Student: A leucine on one of the target's helices lies right against the nanobody, at a site otherwise rich in charged residues. The target is a group 1 truncated hemoglobin from an unclassified alphaproteobacterium.

Its sequence is: MPNQGQTLFERIGGEFTINAVVDEFYDRVLNDDRINYFFDNISMDMQIRKLKVFLKLAFEEQKTYPSFEMRKAHAPLVERGLNDTHIDILLEHMTQTLKIHKVPLDVIEETINKIEKYRDDVLNR

The starting nanobody is: QVQLQESGGGLVQAGGSLRLSCAASAAISRFFFVGWYRQAPGKERAAAAAAIGPSIEYAADSVKGRFTISRDNAKNTVYLQMNSLKPEDTAVYYCAASSLRRGSYDYWGQGTQVTVSS

Here is the predicted structure of the unmutated complex.
């Protein structure tokens, strides 16, 4: 059996796949009326770039994004009502996007679990 | 601690069907991932099918079109309907679940044997 000592970044398909996944993810999110209002009047090019950097760091052996920065970035959204339901919606979109890009289930699970570790920081709690 | 209990395994002829059940000791709606993994003799455990969030279904390529996963939240049970079974589907099937909120770790059942004879 080939040994799969690859990082999560490599197993998800590297930078090319991450770029495609992030683009598809935001397309889905911006077309979802349950959550898209959180993205009014902000630069989507900047948000896309930030998520690409975040995923690359999360998947390449770097295990933590600073909690303070995560909380600071999302605190205004929490004041506008960002809550657990919205996080669940975002994770569902990410999962579907990974599935469409043929990412295996074990890699999807690992990816979603890494993102989920930031839920409390995102919700500033 | 959540417990998962599989049932419905057994011996079946190729081309036949089985329905596996996985009873959970807590509400299955709390799990973001609920699914079935299988381990054939001499192989690593691999995902067969999963329900993800309220509406997403995943199936490995080897079982697409043949296996269907479903949830019954009222019974706290997850089902795997396996149709058109092949000898290659012979494996121990494990129910697994993951809650993403508080206390989120993989929960695994004990496994149920499915044997498909030719």
């Amino acid at each position: 059996m080939p040994n799969q000592g690859q990082t999560l970044f490599e197993r998800i398909g590297g930078e090319f796949t991450i770029n495609a996944v992030v683009d598809e993810f935001y397309d889905r999110v911006l077309n979802d009326d349950r959550i898209n209002y959180f993205f009014d009047n902000i630069s989507m090019d900047m948000q896309i770039r930030k998520l690409k950097v975040f995923l690359k760091l999360a998947f390449e052996e770097q295990k933590t994004y600073p909690s303070f920065e995560m909380r600071k970035a999302h605190a205004p959204l929490v004041e506008r009502g960002l809550n657990d339901t919205h996080i669940d919606i975002l994770l569902e979109h990410m999962t579907q996007t990974l599935k469409i890009h043929k990412v295996p289930l074990d890699v999807i699970e690992e990816t979603i679990n890494k993102i989920e570790k930031y839920r409390d920081d995102v919700l500033n709690r | 601690q959540v417990q998962l209990q599989e049932s419905g395994g057994g011996l079946v002829q190729a081309g036949g069907s089985l329905r596996l059940s996985c009873a959970a000791s807590a509400a299955i709606s709390r799990f973001f991932f609920v699914g079935w993994y299988r381990q054939a003799p001499g192989k690593e455990r691999a995902a067969a099918a999963a329900a993800i969030g309220p509406s997403i279904e995943y199936a490995a390529d080897s079982v697409k079109g043949r296996f269907t996963i479903s949830r019954d939240n009222a019974k706290n049970t997850v089902y795997l309907q396996m149709n058109s079974l092949k000898p290659e589907d012979t494996a121990v099937y494990y129910c697994a679940a993951s809650s993403l909120r508080r206390g989120s770790y993989d929960y695994w059942g004990q496994g149920t044997q499915v044997t498909v004879s030719s």

How do they meet, numbering each chain sequentially?

Tutor: That leucine is target L105, touched by binder A47, A50 and Y58. The binder's CDR2 also lies along target E92, T95 and Q96, its CDR1 covers L91 and I112, and its CDR3 reaches E116. All structures and binding effects here are computed predictions rather than measurements. Each step is compared with the reference, the best design up to that point.

Student: What does I52→L do in the binder's CDR2?

Tutor: It is predicted to boost binding and becomes the reference. Isoleucine touches target T95, while leucine reaches both T95 and L105. Branching farther from the backbone probably suits this hydrophobic patch. Binder I56 also gains target K99, although A47 leaves L105, Y58 loses its hydrogen bond to that leucine's backbone, and R101 loses a salt bridge with target D88.

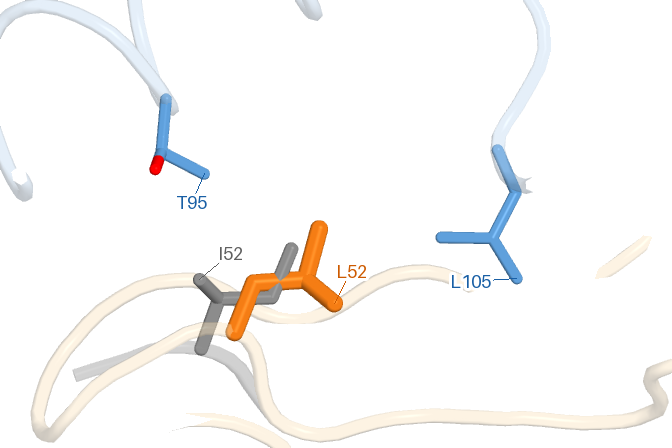
Binder I52→L beside target T95 and L105, with the old side chain gray, the new one orange and target residues blue. Each close-up shows one of several predicted models, with close polar atoms joined by dashes; the description keeps to bonds found in a majority of the models.

Student: And Y58→V, farther along CDR2?

Tutor: That is predicted to be neutral, so the reference keeps tyrosine. Valine still meets target L105 and adds K99. Elsewhere, the A47 contact and R101 salt bridge return, while binder L52 slips off L105 and other packing is lost. The gains and losses may cancel.

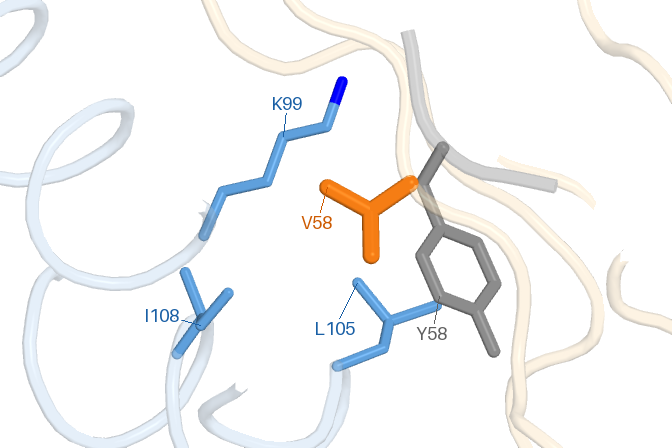
Binder Y58→V with target K99, L105 and I108.

Student: What about F32→W in CDR1 together with E57→T in CDR2?

Tutor: The pair scores above the reference, and both carry forward. Phenylalanine rests on target L91 and I112, whereas the broader tryptophan spans D88, L91 and E92. Binder E57 only grazes target K99, but T57 forms a backbone hydrogen bond with it. Some contacts disappear, including binder Y37's hydrogen bond to target E109. Either mutation, or both, could supply the gain.

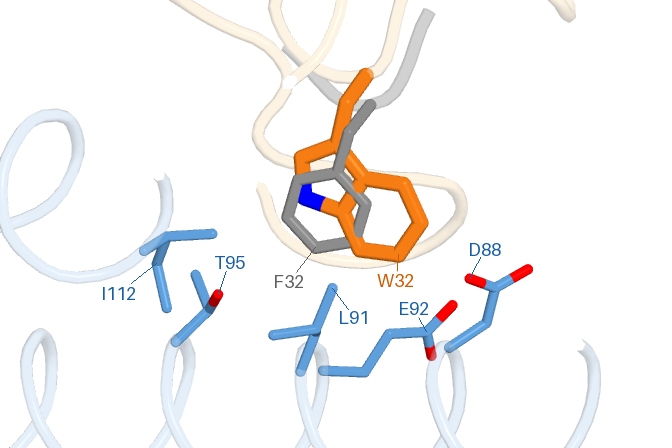
Binder F32→W with target D88, L91, E92, T95 and I112.

Student: Suppose Y58→T is combined with Y105→I in the binder's CDR3.

Tutor: Together they are predicted to be strongly deleterious, and no reliable bound arrangement emerges. In the reference, binder Y58 covers target L105, while binder Y105 lies against target E109 and hydrogen bonds to it. Isoleucine's side chain cannot make that bond, and threonine offers less hydrophobic surface, but their effects cannot be separated.

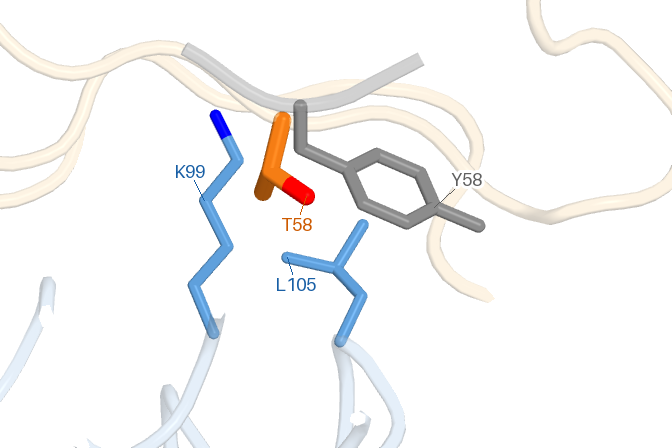
Binder Y58→T near target K99 and L105.

Student: How do R102→Q and G103→I fare in CDR3?

Tutor: They score below the reference and are dropped. Binder position 102 keeps its backbone hydrogen bond to target N113, and 103 only brushes that residue before and after, so the contacts leave this unexplained. Losing a positive charge or glycine's flexibility might matter.

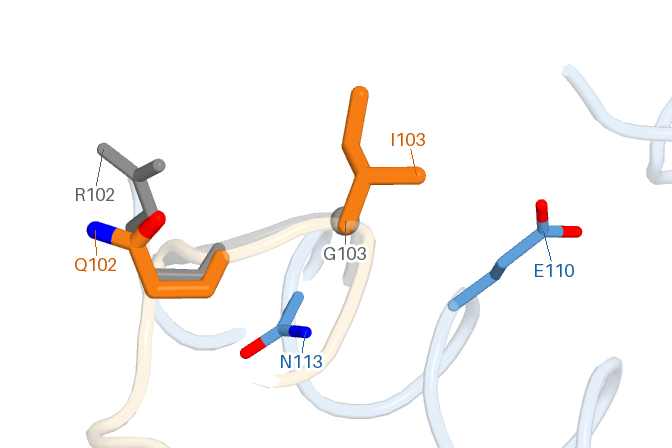
Binder R102→Q and G103→I with target E110 and N113.

Student: What if L52→I restores the original CDR2 residue?

Tutor: The reversal is computed to be highly unfavorable, so leucine stays. Both side chains touch target T95 and L105 in this background. The partners alone don't explain the drop, but it agrees with the first step and suggests that side-chain shape matters here.

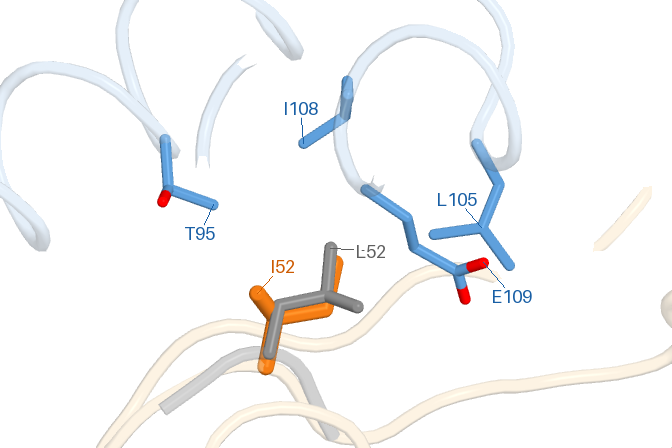
Binder L52→I with target T95, L105, I108 and E109.

Student: Take F33→Y in CDR1 with I56→F in CDR2.

Tutor: That combination is predicted to diminish binding sharply, leaving the nanobody without a dependable placement. Binder F33 sits on target E109 and I112, and I56 on T95 and Q96. An added hydroxyl could be awkward to bury, or the new ring at 56 could crowd the helix. Neither is tested alone.

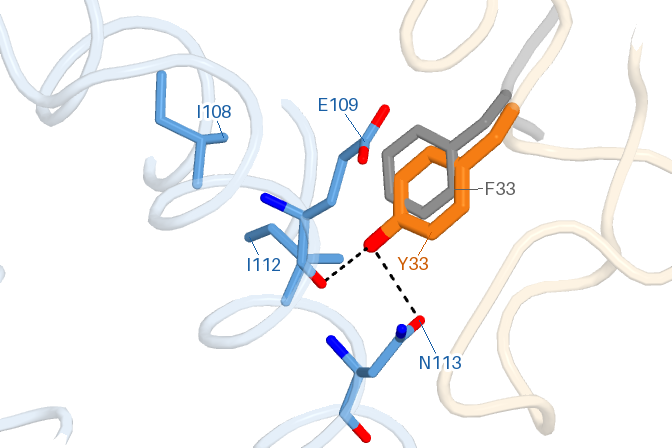
Binder F33→Y with target I108, E109, I112 and N113.

Student: What happens with S99→E in the binder's CDR3?

Tutor: It is predicted to be beneficial and joins the reference. Serine and glutamate both make only glancing contact with target N113, so direct contacts don't account for the gain. Glutamate may help organize the loop, which carries the nearby binder arginines R101 and R102.

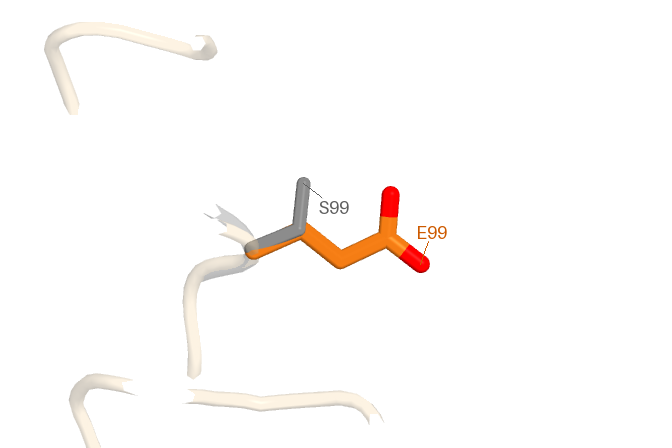
Binder S99→E, with no target residue close enough to be drawn.

Student: And L52→T in CDR2?

Tutor: Threonine scores far below the reference, with no convincing complex. Leucine bridges target T95 and L105, and a shorter, polar side chain would probably fill that space poorly. Like isoleucine, threonine also branches right next to the backbone.

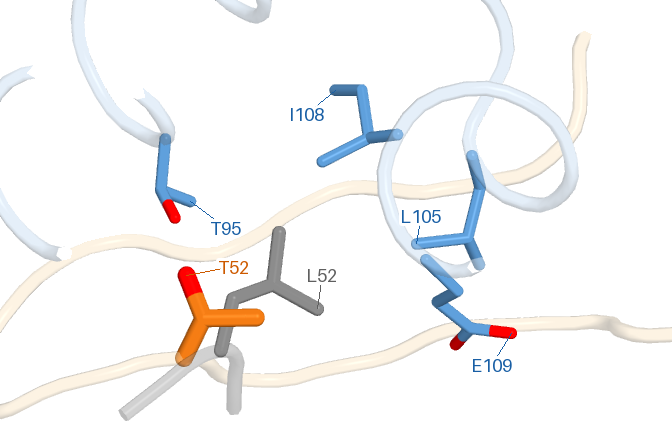
Binder L52→T with target T95, L105, I108 and E109.

Student: What about F33→R in CDR1 plus P54→K in CDR2?

Tutor: These are predicted to be very harmful together, and the binding geometry becomes uncertain. Binder F33 lies on target E109 and I112, and P54 on E92. Positive charges might seem suited to those glutamates, but the swaps remove a hydrophobic ring and a proline that restrains the loop. Either loss could be responsible.

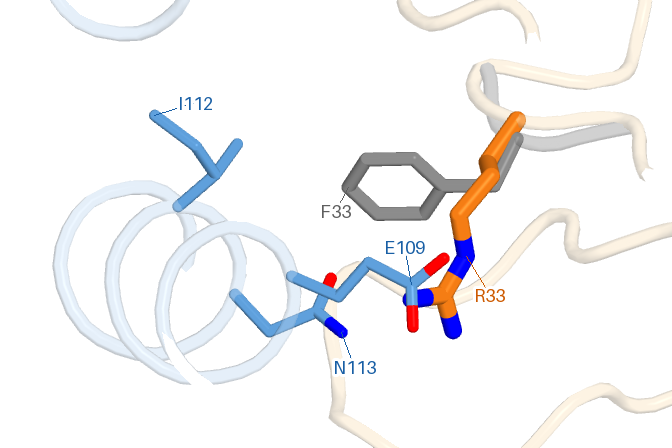
Binder F33→R, laid onto the earlier design's pose, with target E109, I112 and N113.

Student: How does T57→D fare in CDR2?

Tutor: It is computed to be unfavorable, so threonine remains. The backbone hydrogen bond to target K99 persists, and aspartate gains no salt bridge with that lysine. The contacts give no explanation, though threonine may better support the local backbone shape.

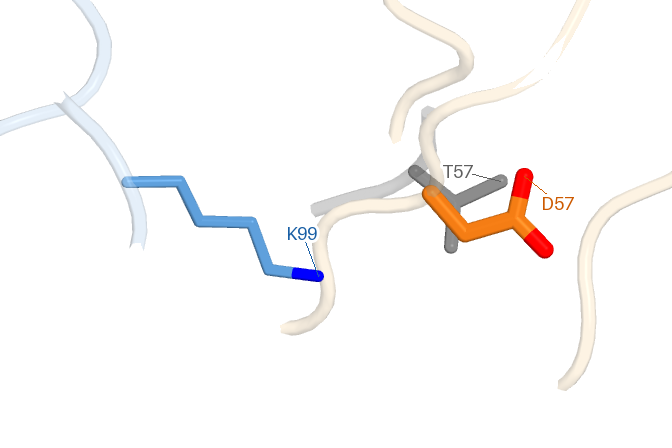
Binder T57→D with target K99.

Student: And R101→K in CDR3?

Tutor: Lysine is predicted to be harmless but no improvement, so arginine stays. Both touch target E116 and make a backbone hydrogen bond to N113. Lysine gives up the salt bridges with E116 and D120, but also escapes the nearby positive charges of target R119 and R125. Lost attraction and relieved repulsion plausibly balance.

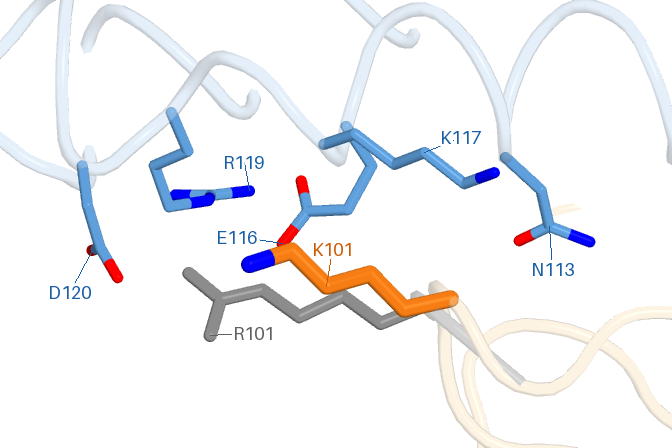
Binder R101→K with target N113, E116, K117, R119 and D120.

Student: What does shortening the binder's CDR3 glutamate, E99→D, do?

Tutor: It is predicted to diminish binding and is not kept. The faint contact with target N113 fades. Binder L100 picks up N113, but R101 loses its backbone hydrogen bond there, its packing on E116 and its salt bridge with D120. Since the charge is unchanged, glutamate's length may help position the loop.

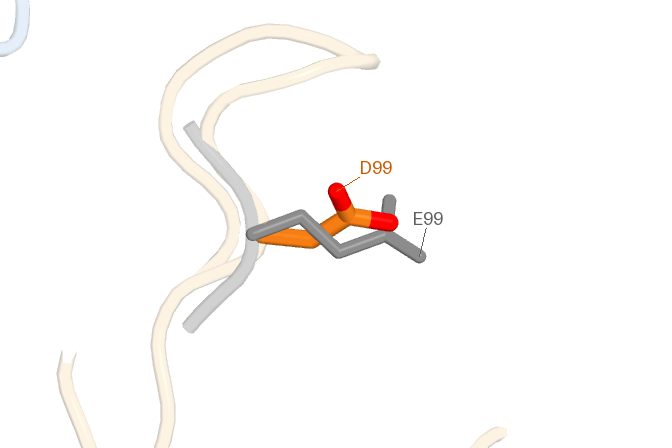
Binder E99→D, with no target residue near enough to be shown.

Student: What about W32→I in CDR1?

Tutor: It scores well below the reference, a large drop with no trustworthy docking arrangement. Tryptophan spreads across target D88, L91 and E92. Isoleucine is hydrophobic too, but probably cannot cover that stretch as a flat aromatic ring does.

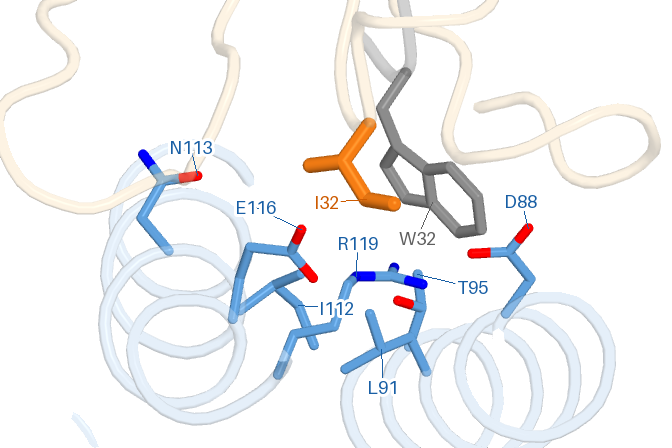
Binder W32→I with target D88, L91, T95, I112, N113, E116 and R119.

Student: And Y58→L in CDR2?

Tutor: Leucine is predicted to be severely deleterious, and the model settles on no clear pose. Tyrosine rests on target L105, yet the smaller valine is tolerated in an earlier background, so losing the ring is not a sufficient explanation. Shape or surrounding mutations may matter, and the contacts don't say which.

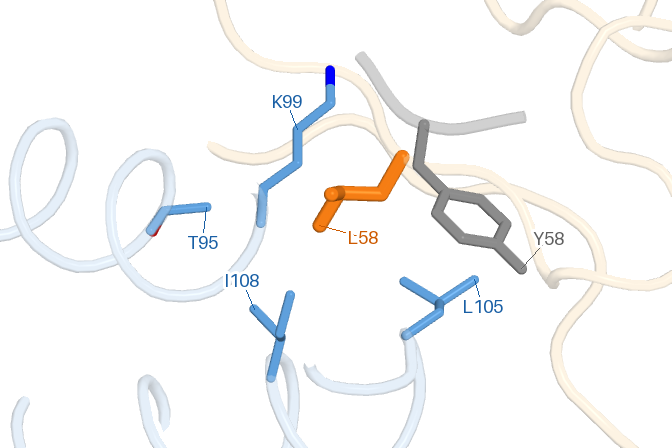
Binder Y58→L with target T95, K99, L105 and I108.

Student: Which design is best overall?

Tutor: The one carrying F32→W, I52→L, E57→T and S99→E. It scores far above the start, with moderate confidence in its predicted interface.

Its sequence is: QVQLQESGGGLVQAGGSLRLSCAASAAISRFWFVGWYRQAPGKERAAAAAALGPSITYAADSVKGRFTISRDNAKNTVYLQMNSLKPEDTAVYYCAASELRRGSYDYWGQGTQVTVSS

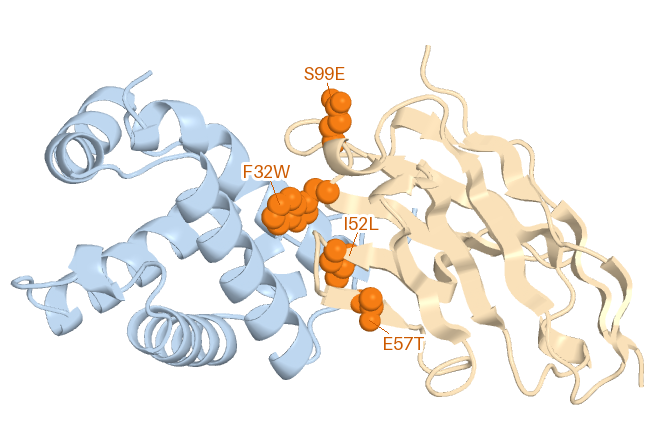
The whole final complex, with the target pale blue, the binder pale orange and side chains that differ from the start as orange spheres.

Student: So what does this target want from a binder?

Tutor: The predictions favor shape-matched hydrophobic packing with polar contacts around it. The clearest preference is leucine at binder 52, spanning target T95 and L105. They also favor an aromatic at binder 32 over target L91, with tryptophan in the best design, and keeping Y58 against L105. Binder F33 on target I112, P54 on E92, I56 on T95 and Y105 on E109 look worth preserving, although each is changed only in a pair.

Among polar positions, they favor threonine over aspartate at binder 57, whose backbone meets target K99, and glutamate at binder 99, probably for loop support. Binder 101 accepts either arginine or lysine beside target E116.

They disfavor isoleucine or threonine at binder 52, isoleucine at 32 and leucine at 58. They also caution against trading packing residues for positive charges simply because the target's surface is acidic.